# Side-chain swaps in a minibinder for an arginine repressor

The target is the arginine repressor from Bifidobacteriaceae.

Target sequence: MSDPTPMQRPASRAARLSAIEQALLTHIITSQAQLSSVLANEGIEVTQATLSRDLDEMNAFKRRMPDGTMAYAVGYADEDDRPLDGKVEQQMSRALSGLVTSVATARNLIVVHTPSGAAQYVASVLDRQSIEGVLGTIAGDDTVMMICSDDESAVQRADWLLTLASK

Starting binder sequence: SIEYEYARQARKLLRRHGDTLFRILDEGDEKGLSQAEVQAKIREAFKEYKRKQRELFEKYQEKMREAARNQ

The predicted pose of the binder on its target:
């Protein structure tokens, strides 16, 4: 098989809202029509009426981008401090270089160590990135276990993680 | 929905914990704190994060119980 097994998405409201949030975090979305198109490319068909209701329930808002366009955003309306800092990869590199103390592989698993109390945050950063070859993560107090599609993916992704952590 | 708002607030809380961790790392670099001092600060931040996480979950459970009674 030349392609990995695609991630299967249940037909549910929870899956739809998760996909909307992912799309808004990974794309600059300026209209509901654009959002609908992005979701359709991921196999989710949603009417504009449903999208409007979903965005309203998520408390999505439009933010002015540096070039003057208005783009949809979620999440940070009631935080007092945090603008978007730049590329998603830069945020991951900062988290990894600041908080990851070691990386090892075991078969299709990657074991990531952090200071005590940081593993849940590191895992959340990794989960948000939809990293190729990684199905998900589990975090303890100082350890993140990444579950990879196969042994080769684990080796490749661990090497990639170490590269990001060294920046 | 009650479930969606809980998930949203939980994500915000974790983001704020991450921001706190970076402030601790920055402070450690700036003041030359030892690894042990930085670790202790991270553990204290984590205790606060877990306390707020418990409070958030308890509020969610109360709202779910209210919704069930109104059915």
């Amino acid at each position: 098989m030349s392609d990995p097994t695609p991630m299967q998405r249940p037909a549910s409201r929870a899956a739809r809202l998760s996909a909307i949030e992912q799309a808004l975090l990974t794309h600059i979305i300026t209209s509901q029509a654009q959002l609908s198109s992005v979701l359709a490319n991921e196999g989710i068909e949603v009417t504009q009426a449903t999208l409007s209701r979903d965005l309203d329930e998520m408390n999505a808002f439009k933010r002015r981008m540096p070039d003057g366009t208005m783009a949809y955003a979620v999440g940070y309306a009631d935080e007092d401090d945090r603008p978007l800092d730049g590329k998603v990869e830069q945020q991951m590199s900062r988290a990894l270089s600041g908080l990851v103390t070691s990386v090892a592989t075991a078969r299709n698993l990657i074991v990531v160590h952090t200071p005590s109390g940081a593993a849940q945050y590191v895992a959340s950063v990794l989960d948000r990135q939809s990293i190729e070859g990684v199905l998900g993560t589990i975090a303890g107090d100082d350890t993140v276990m990444m579950i990879c599609s196969d042994d080769e993916s684990a080796v490749q992704r661990a090497d990639w993680l170490l590269t990001l952590a060294s920046k | 929905s009650i479930e969606y708002e809980y998930a949203r607030q939980a994500r915000k809380l974790l983001r704020r914990h991450g921001d706190t961790l970076f402030r601790i790392l920055d402070e450690g670099d700036e003041k030359g704190l030892s690894q042990a001092e930085v670790q202790a600060k991270i553990r204290e931040a984590f205790k606060e994060y877990k306390r707020k996480q418990r409070e958030l979950f308890e509020k969610y459970q109360e709202k779910m119980r209210e919704a069930a009674r109104n059915q």

Every structure and outcome here comes from computational prediction, with nothing measured in a lab.

## Variant 1

What happens to predicted affinity when K12->Y and K50->Y are introduced into the binder?

It falls, so the starting design remains the incumbent, the best design so far. Each helix trades a flexible, positive lysine for an aromatic ring. Neither binder can be placed reliably on the target, so contacts cannot explain the drop.

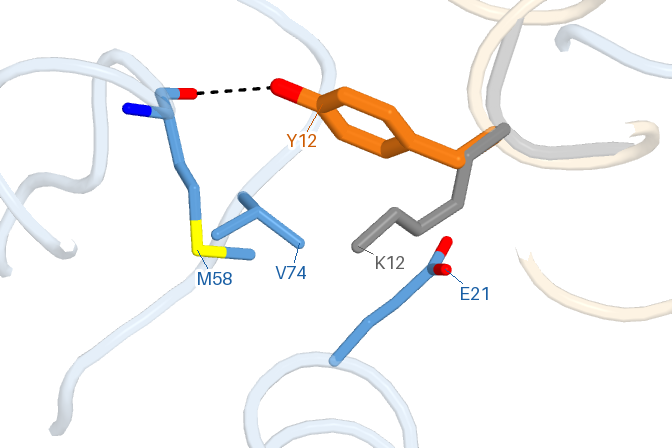
K12->Y near target E21, M58 and V74 (blue), with the old side chain (gray) overlaid on the pose of the new one (orange). Throughout, dashed lines are the polar contacts of just the one model drawn; some don't hold up in repeat predictions, and the text doesn't count them.

## Variant 2

Which is predicted to bind more tightly, the variant with R11->Y and Y49->Q or the incumbent?

The incumbent. The binder's first helix exchanges a positive charge for a ring, while its second exchanges a ring for a polar amide. Docking stays uncertain, and neither swap can be singled out.

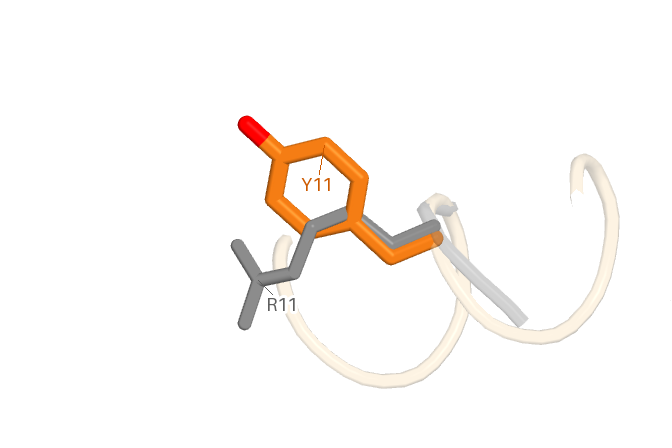
R11->Y, with the old binder overlaid on the new pose and no target residue near enough to show.

## Variant 3

Is predicted binding diminished in the R23->Y variant?

No, it is about the same, and the swap is not kept. This first-helix position shows no clear preference between arginine and tyrosine in a binder that lacks a settled binding mode.

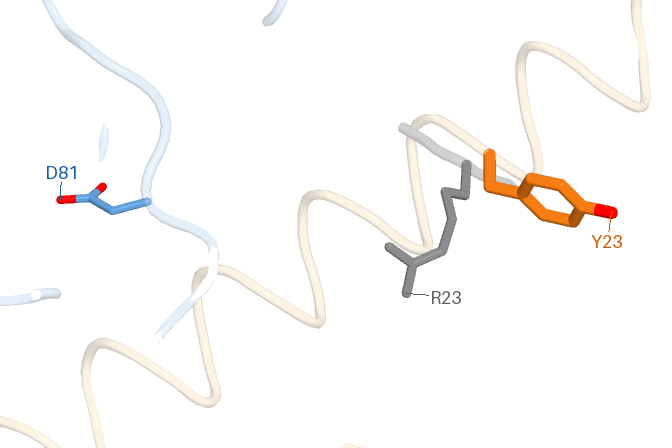
R23->Y, shown with target D81.

## Variant 4

Is the version with R15->N and R43->V expected to be a better binder than the incumbent?

No, they are on par, and the incumbent stays. One arginine becomes a short amide in the first helix, and another a branched hydrophobic residue in the second. Without a dependable pose, the tie says little about either arginine's value at an interface.

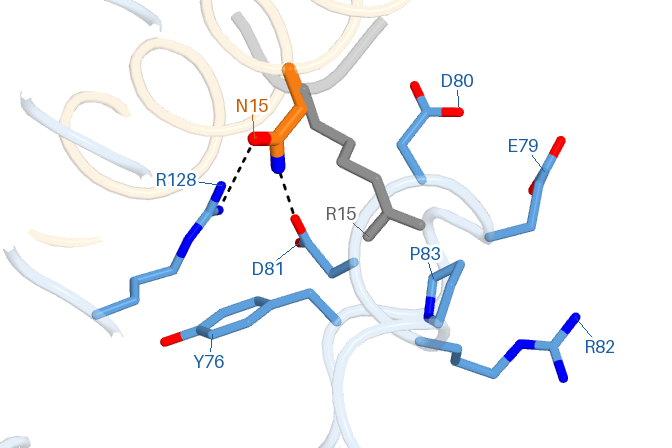
R15->N, with target residues including Y76, E79, D80 and D81.

## Variant 5

What is the expected affinity change with K12->R and H17->F?

A decrease. Both swaps lie in the binder's first helix: one preserves a positive charge, and the other replaces a hydrogen-bonding ring with a purely hydrophobic one. Losing that polar group might matter, but there are no trustworthy contacts to confirm it.

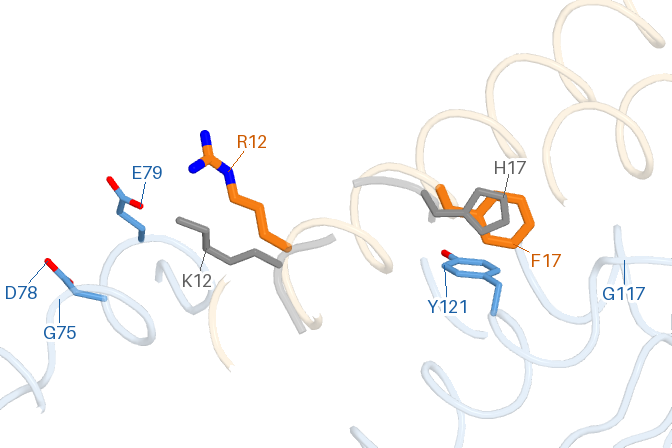
H17->F and K12->R, with target G75, D78, E79, G117 and Y121.

## Variant 6

Is the Q39->M variant predicted to bind more tightly or more loosely than the incumbent?

More loosely. This lone swap replaces a polar amide in the second helix with a flexible, nonpolar side chain. The position may prefer some polarity, although both poses are too uncertain to show why.

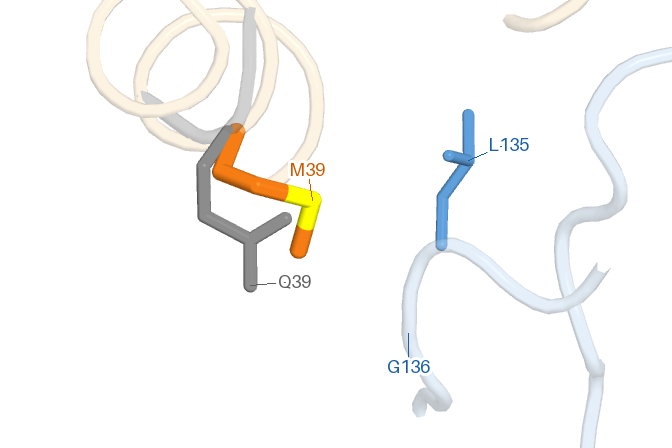
Q39->M near target L135 and G136, with the old binder overlaid on the new pose.

## Variant 7

What happens to computed affinity when the binder takes on L14->T and H17->S?

It falls. Both first-helix residues become small, hydroxyl-bearing ones, which offer less surface for packing and are generally modest helix formers. Either effect could contribute, but the binder's placement remains unresolved.

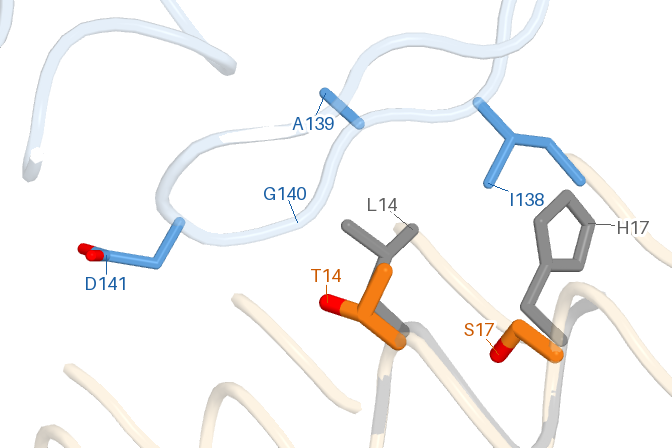
L14->T and H17->S near target I138, A139, G140 and D141, with the old binder overlaid on the new pose.

## Variant 8

Between the incumbent and the variant with R16->P and R43->L, which has the tighter predicted binding?

The incumbent does. Proline lacks the backbone hydrogen that a helix uses for bonding, so it may disturb the binder's first helix. That is only an inference, since the second helix also trades arginine for leucine and no reliable interface emerges.

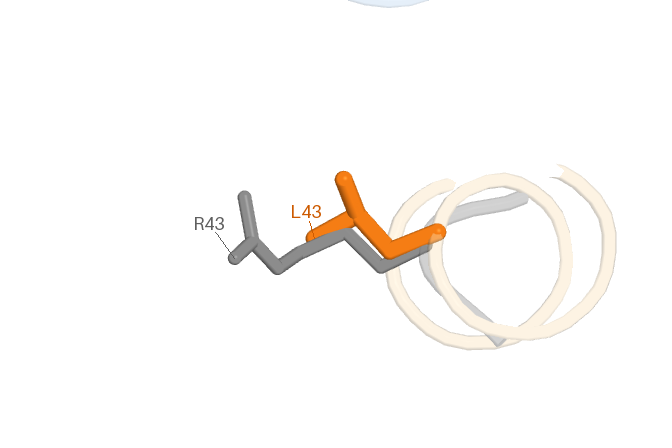
R43->L, with the old binder overlaid on the new pose and no target residue within drawing range.

## Variant 9

Is modelled binding diminished by L14->H together with G18->L?

Yes, it is diminished. On neighbouring turns of the first helix, a hydrophobic side chain turns polar and a glycine gains bulk. Packing along that face could suffer, though the modelled complex is too uncertain to tell.

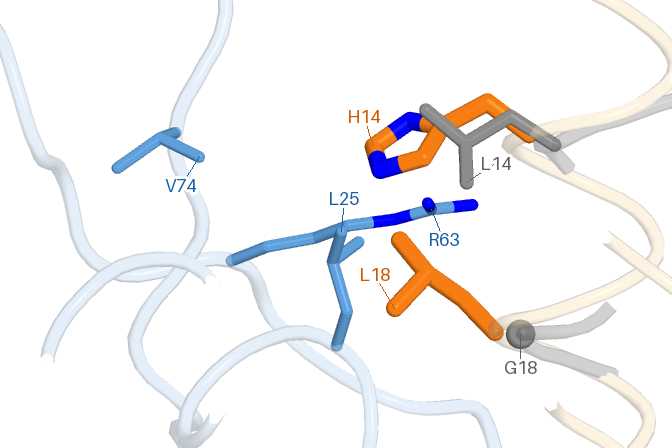
L14->H and G18->L near target L25, R63 and V74, with the old binder overlaid on the new pose.

## Variant 10

Do E5->Y and L25->H make a better predicted binder than the incumbent?

No, the two are level, and neither swap is kept. The first helix gains rings in place of an acid and a leucine, and the binder still has no well-defined place on the target.

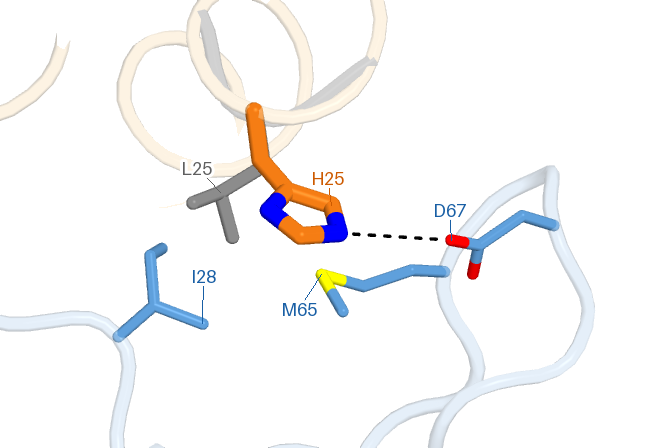
L25->H near target I28, M65 and D67, with the old binder overlaid on the new pose.

## Variant 11

What affinity change is expected from R43->M?

None to speak of, so the starting design remains the incumbent. Methionine keeps a long, flexible side chain in the second helix but drops the charge, which seems to count for little while docking is unsettled.

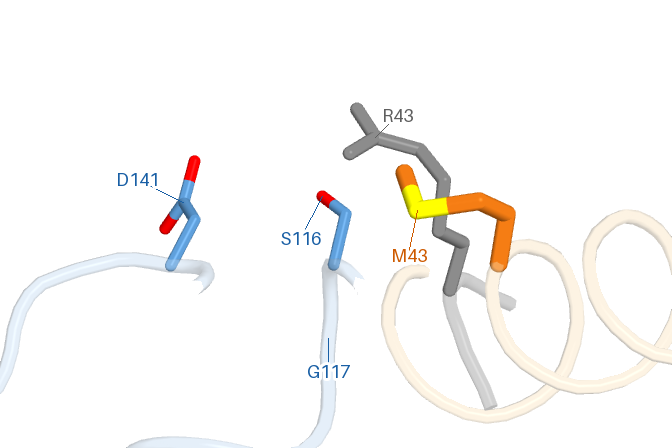
R43->M, with target S116, G117 and D141.

## Variant 12

With R8->L and F46->G, is the binder predicted to hold the target more tightly or more loosely?

Far more tightly, and this variant becomes the incumbent. The binder now adopts a well-defined pose. Its L8, in the first helix, rests against target Y76, while its G46, in the second, just grazes target G117.

Leucine suits an aromatic neighbour, and removing the bulky phenylalanine may let the second helix approach the target loop around G117. Both explanations are plausible, but the swaps arrive together and neither can claim the gain alone.

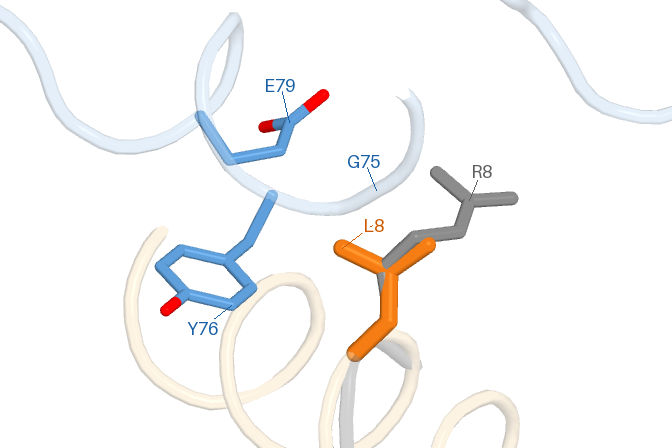
R8->L near target G75, Y76 and E79, with the old binder overlaid on the new pose.

## Variant 13

What happens to predicted affinity when Q39->H is added?

It rises, and the swap is carried forward. Glutamine and histidine at this second-helix position both lie against target P115, while binder L14 loses contact with target Q120 in the variant. The contacts alone do not explain the gain. A flat, polar ring may fit against proline better than a flexible chain does, which would also be consistent with methionine's poor showing earlier.

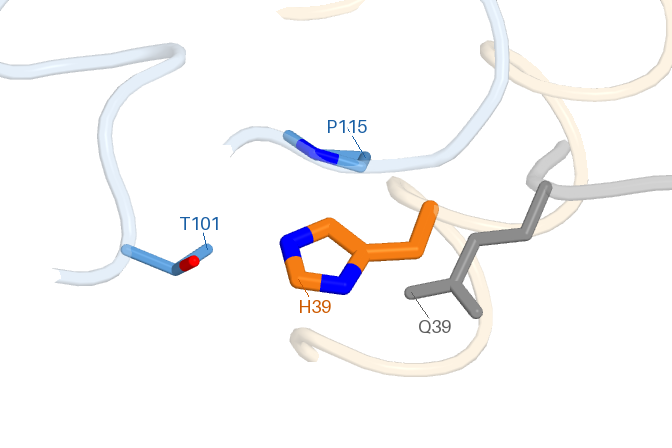
Q39->H, with target T101 and P115.

## Variant 14

Which should bind more tightly according to the predictions, the variant with R16->N and F22->D or the incumbent?

The incumbent. In its first helix, F22 nestles among target Q91, R94, A95 and Y121. Aspartate keeps only the Y121 contact, adding a hydrogen bond to it. Binder position 16 also loses a faint contact with target D80.

Binder L14 now meets target Q120, and binder Y49 and Q53 hydrogen-bond to it, yet these gains do not compensate. A small, charged residue in a largely nonpolar patch is the likely cost, though the swaps are not tested separately.

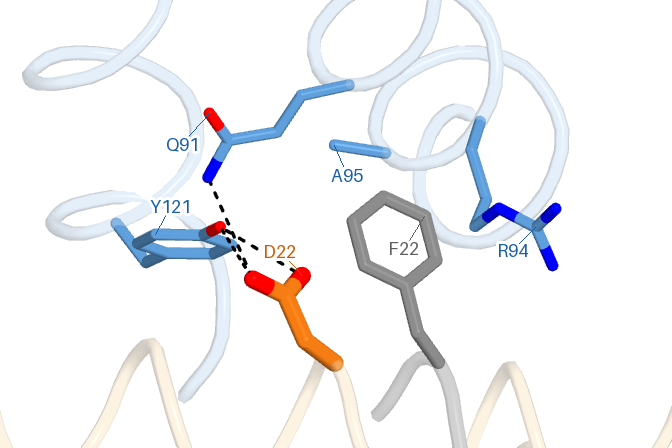
F22->D, with target Q91, R94, A95 and Y121.

## Variant 15

Is predicted binding diminished in the variant with A7->R and F22->L?

No, it is enhanced, and both first-helix swaps join the incumbent. Binder A7 only brushes target L25, whereas arginine reaches far enough to hydrogen-bond with target S18 and form a salt bridge with target E21. Binder L22 gives up target R94 but retains Q91, A95 and Y121.

Elsewhere, binder L8, L14 and L21 gain contact with target G75, Q120 and L99, respectively. The pair may work by adding a polar anchor while preserving hydrophobic packing, with each swap's share unknown.

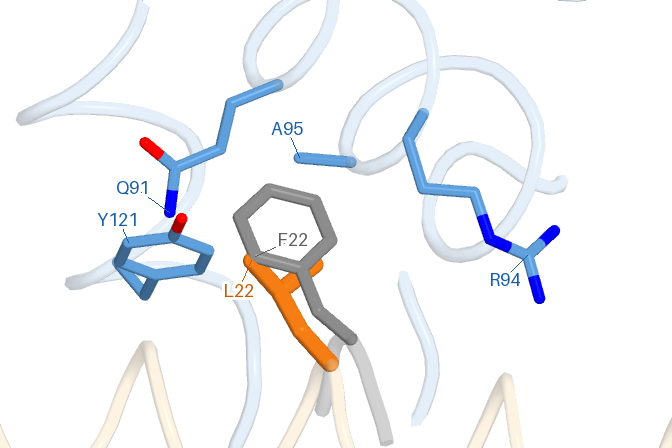
F22->L, with target Q91, R94, A95 and Y121.

## Variant 16

Is the version with Y4->F and K50->H expected to outdo the incumbent as a binder?

No, they are on par, and the incumbent stands. In the first helix, binder Y4 skims target E21, M58 and V74, while phenylalanine sits more firmly against E21 and M58. In the second, the salt bridge from binder K50 to target D141 becomes a histidine hydrogen bond, and binder Y49 gains a hydrogen bond to target Q120. Gains may offset the lost charge pair, or all these changes may be minor.

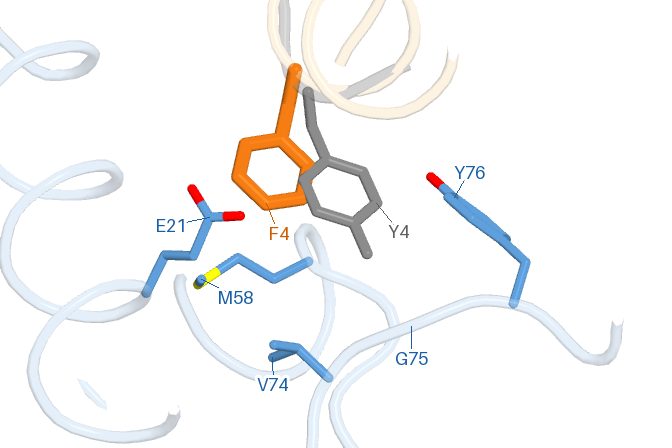
Y4->F, with target E21, M58, V74, G75 and Y76.

## Variant 17

What is the expected affinity change for D19->H with R43->E?

Essentially none, and the swaps are left behind. Binder position 19, in the first helix, has only a glancing contact with target Q91 either way. Position 43, in the second, stays against target S116 despite reversing its charge, suggesting that this contact does not depend on charge. Binder Y4 picks up target L17 and binder Y49 hydrogen-bonds to target Q120, while binder L8 leaves target G75.

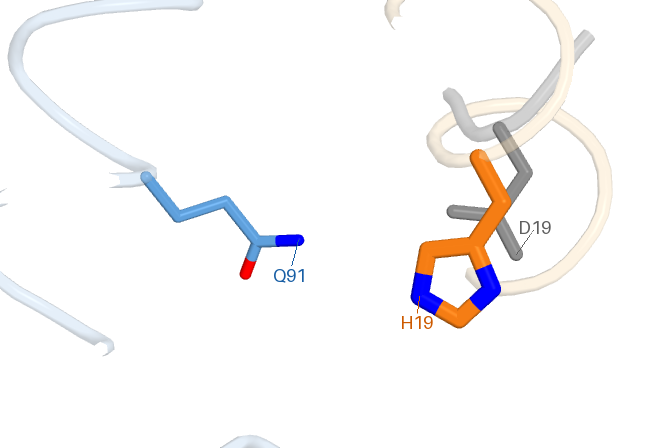
D19->H, shown with target Q91.

## Variant 18

Is the variant with R15->M and L25->H modelled to bind more tightly or more loosely than the incumbent?

More loosely. Binder R15 forms salt bridges with target D80 and D81, whereas uncharged methionine finds no lasting partner. Further along the first helix, binder L25 lies against target R94, G98 and L99, with a backbone hydrogen bond to R94; histidine keeps only G98.

The pose also shifts. Binder D29 loses its salt bridge to target R94, binder L8 leaves target G75, and binder L22 trades target A95 for L99. Swaps at binder positions 15 and 25 look neutral in variants 4 and 10, probably because those have no settled interface to damage.

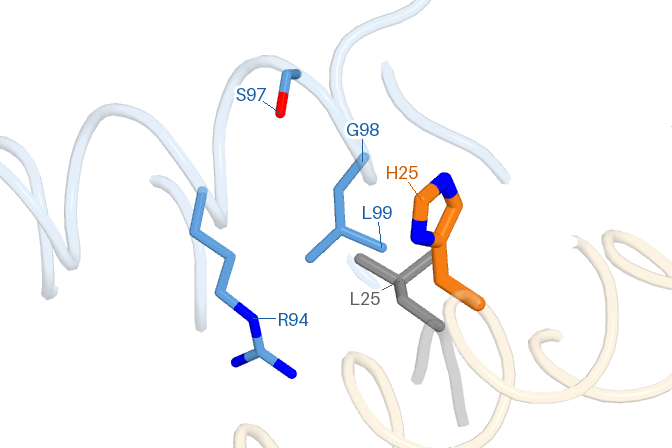
L25->H, with target R94, S97, G98 and L99.

## Variant 19

What happens to computed affinity when R7->I and R11->Y are introduced?

It falls, and the incumbent stays. Both first-helix arginines form salt bridges with target E21, and binder R7 also hydrogen-bonds to target S18. Their replacements only lean on target L25, which binder R11 already contacts, and binder L8 loses target G75. Hydrophobic contact here appears to be a poor substitute for charge pairing.

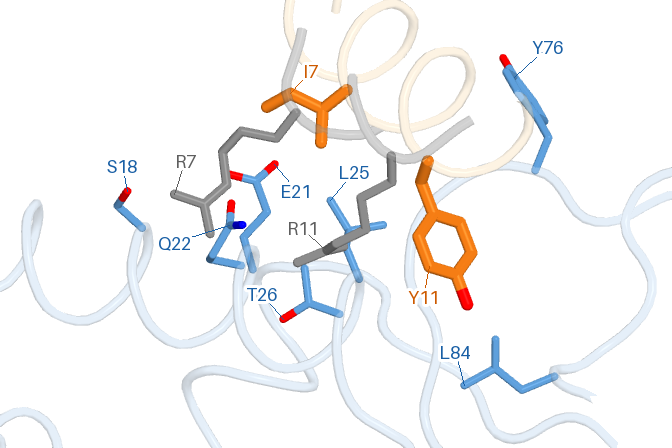
R11->Y and R7->I, with target residues including S18, E21, L25 and Y76.

## The overall best design

Variant 15 has the best predicted binding, far ahead of the start. It carries A7->R, R8->L, F22->L, Q39->H and F46->G.

Final binder sequence: SIEYEYRLQARKLLRRHGDTLLRILDEGDEKGLSQAEVHAKIREAGKEYKRKQRELFEKYQEKMREAARNQ

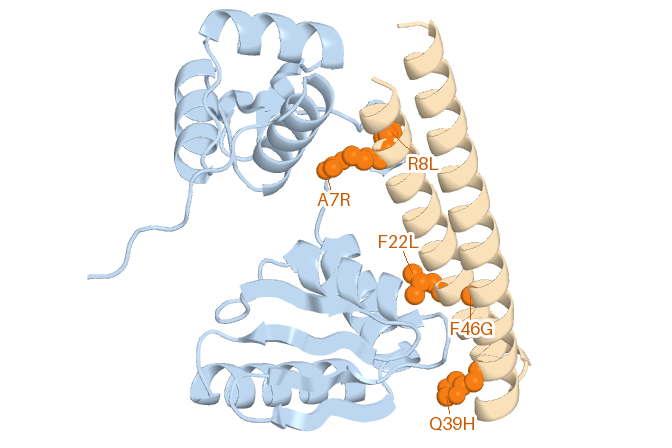
The final complex, with the target pale blue, the binder pale orange and side chains that differ from the start as orange spheres.

## What does this target want from a binder?

The predictions favor a first helix that combines matched charges with hydrophobic packing. Binder R7 and R11 pair with target E21, binder R15 with target D80 and D81, and binder D26 and D29 with target R94. Leucines at binder positions 14, 21, 22 and 25 cover the target surface around A95, L99 and Y121. Binder L8 meets target G75, and binder H17 hydrogen-bonds to the backbone of target G117.

On the second helix, they favor histidine at 39, which joins binder I42 against target P115, and glycine at 46, a swap tested only alongside leucine at 8. Binder position 43 accepts either charge beside target S116. Binder K50 pairs with target D141, though a hydrogen-bonding histidine appears tolerable.

The predictions disfavor replacing the binder's arginines at 7, 11 and 15 with hydrophobic residues, putting polar or charged side chains at 14, 22 or 25, and placing proline within the first helix. These cautions all rest on paired swaps, so they are firmer as a pattern than for any single position.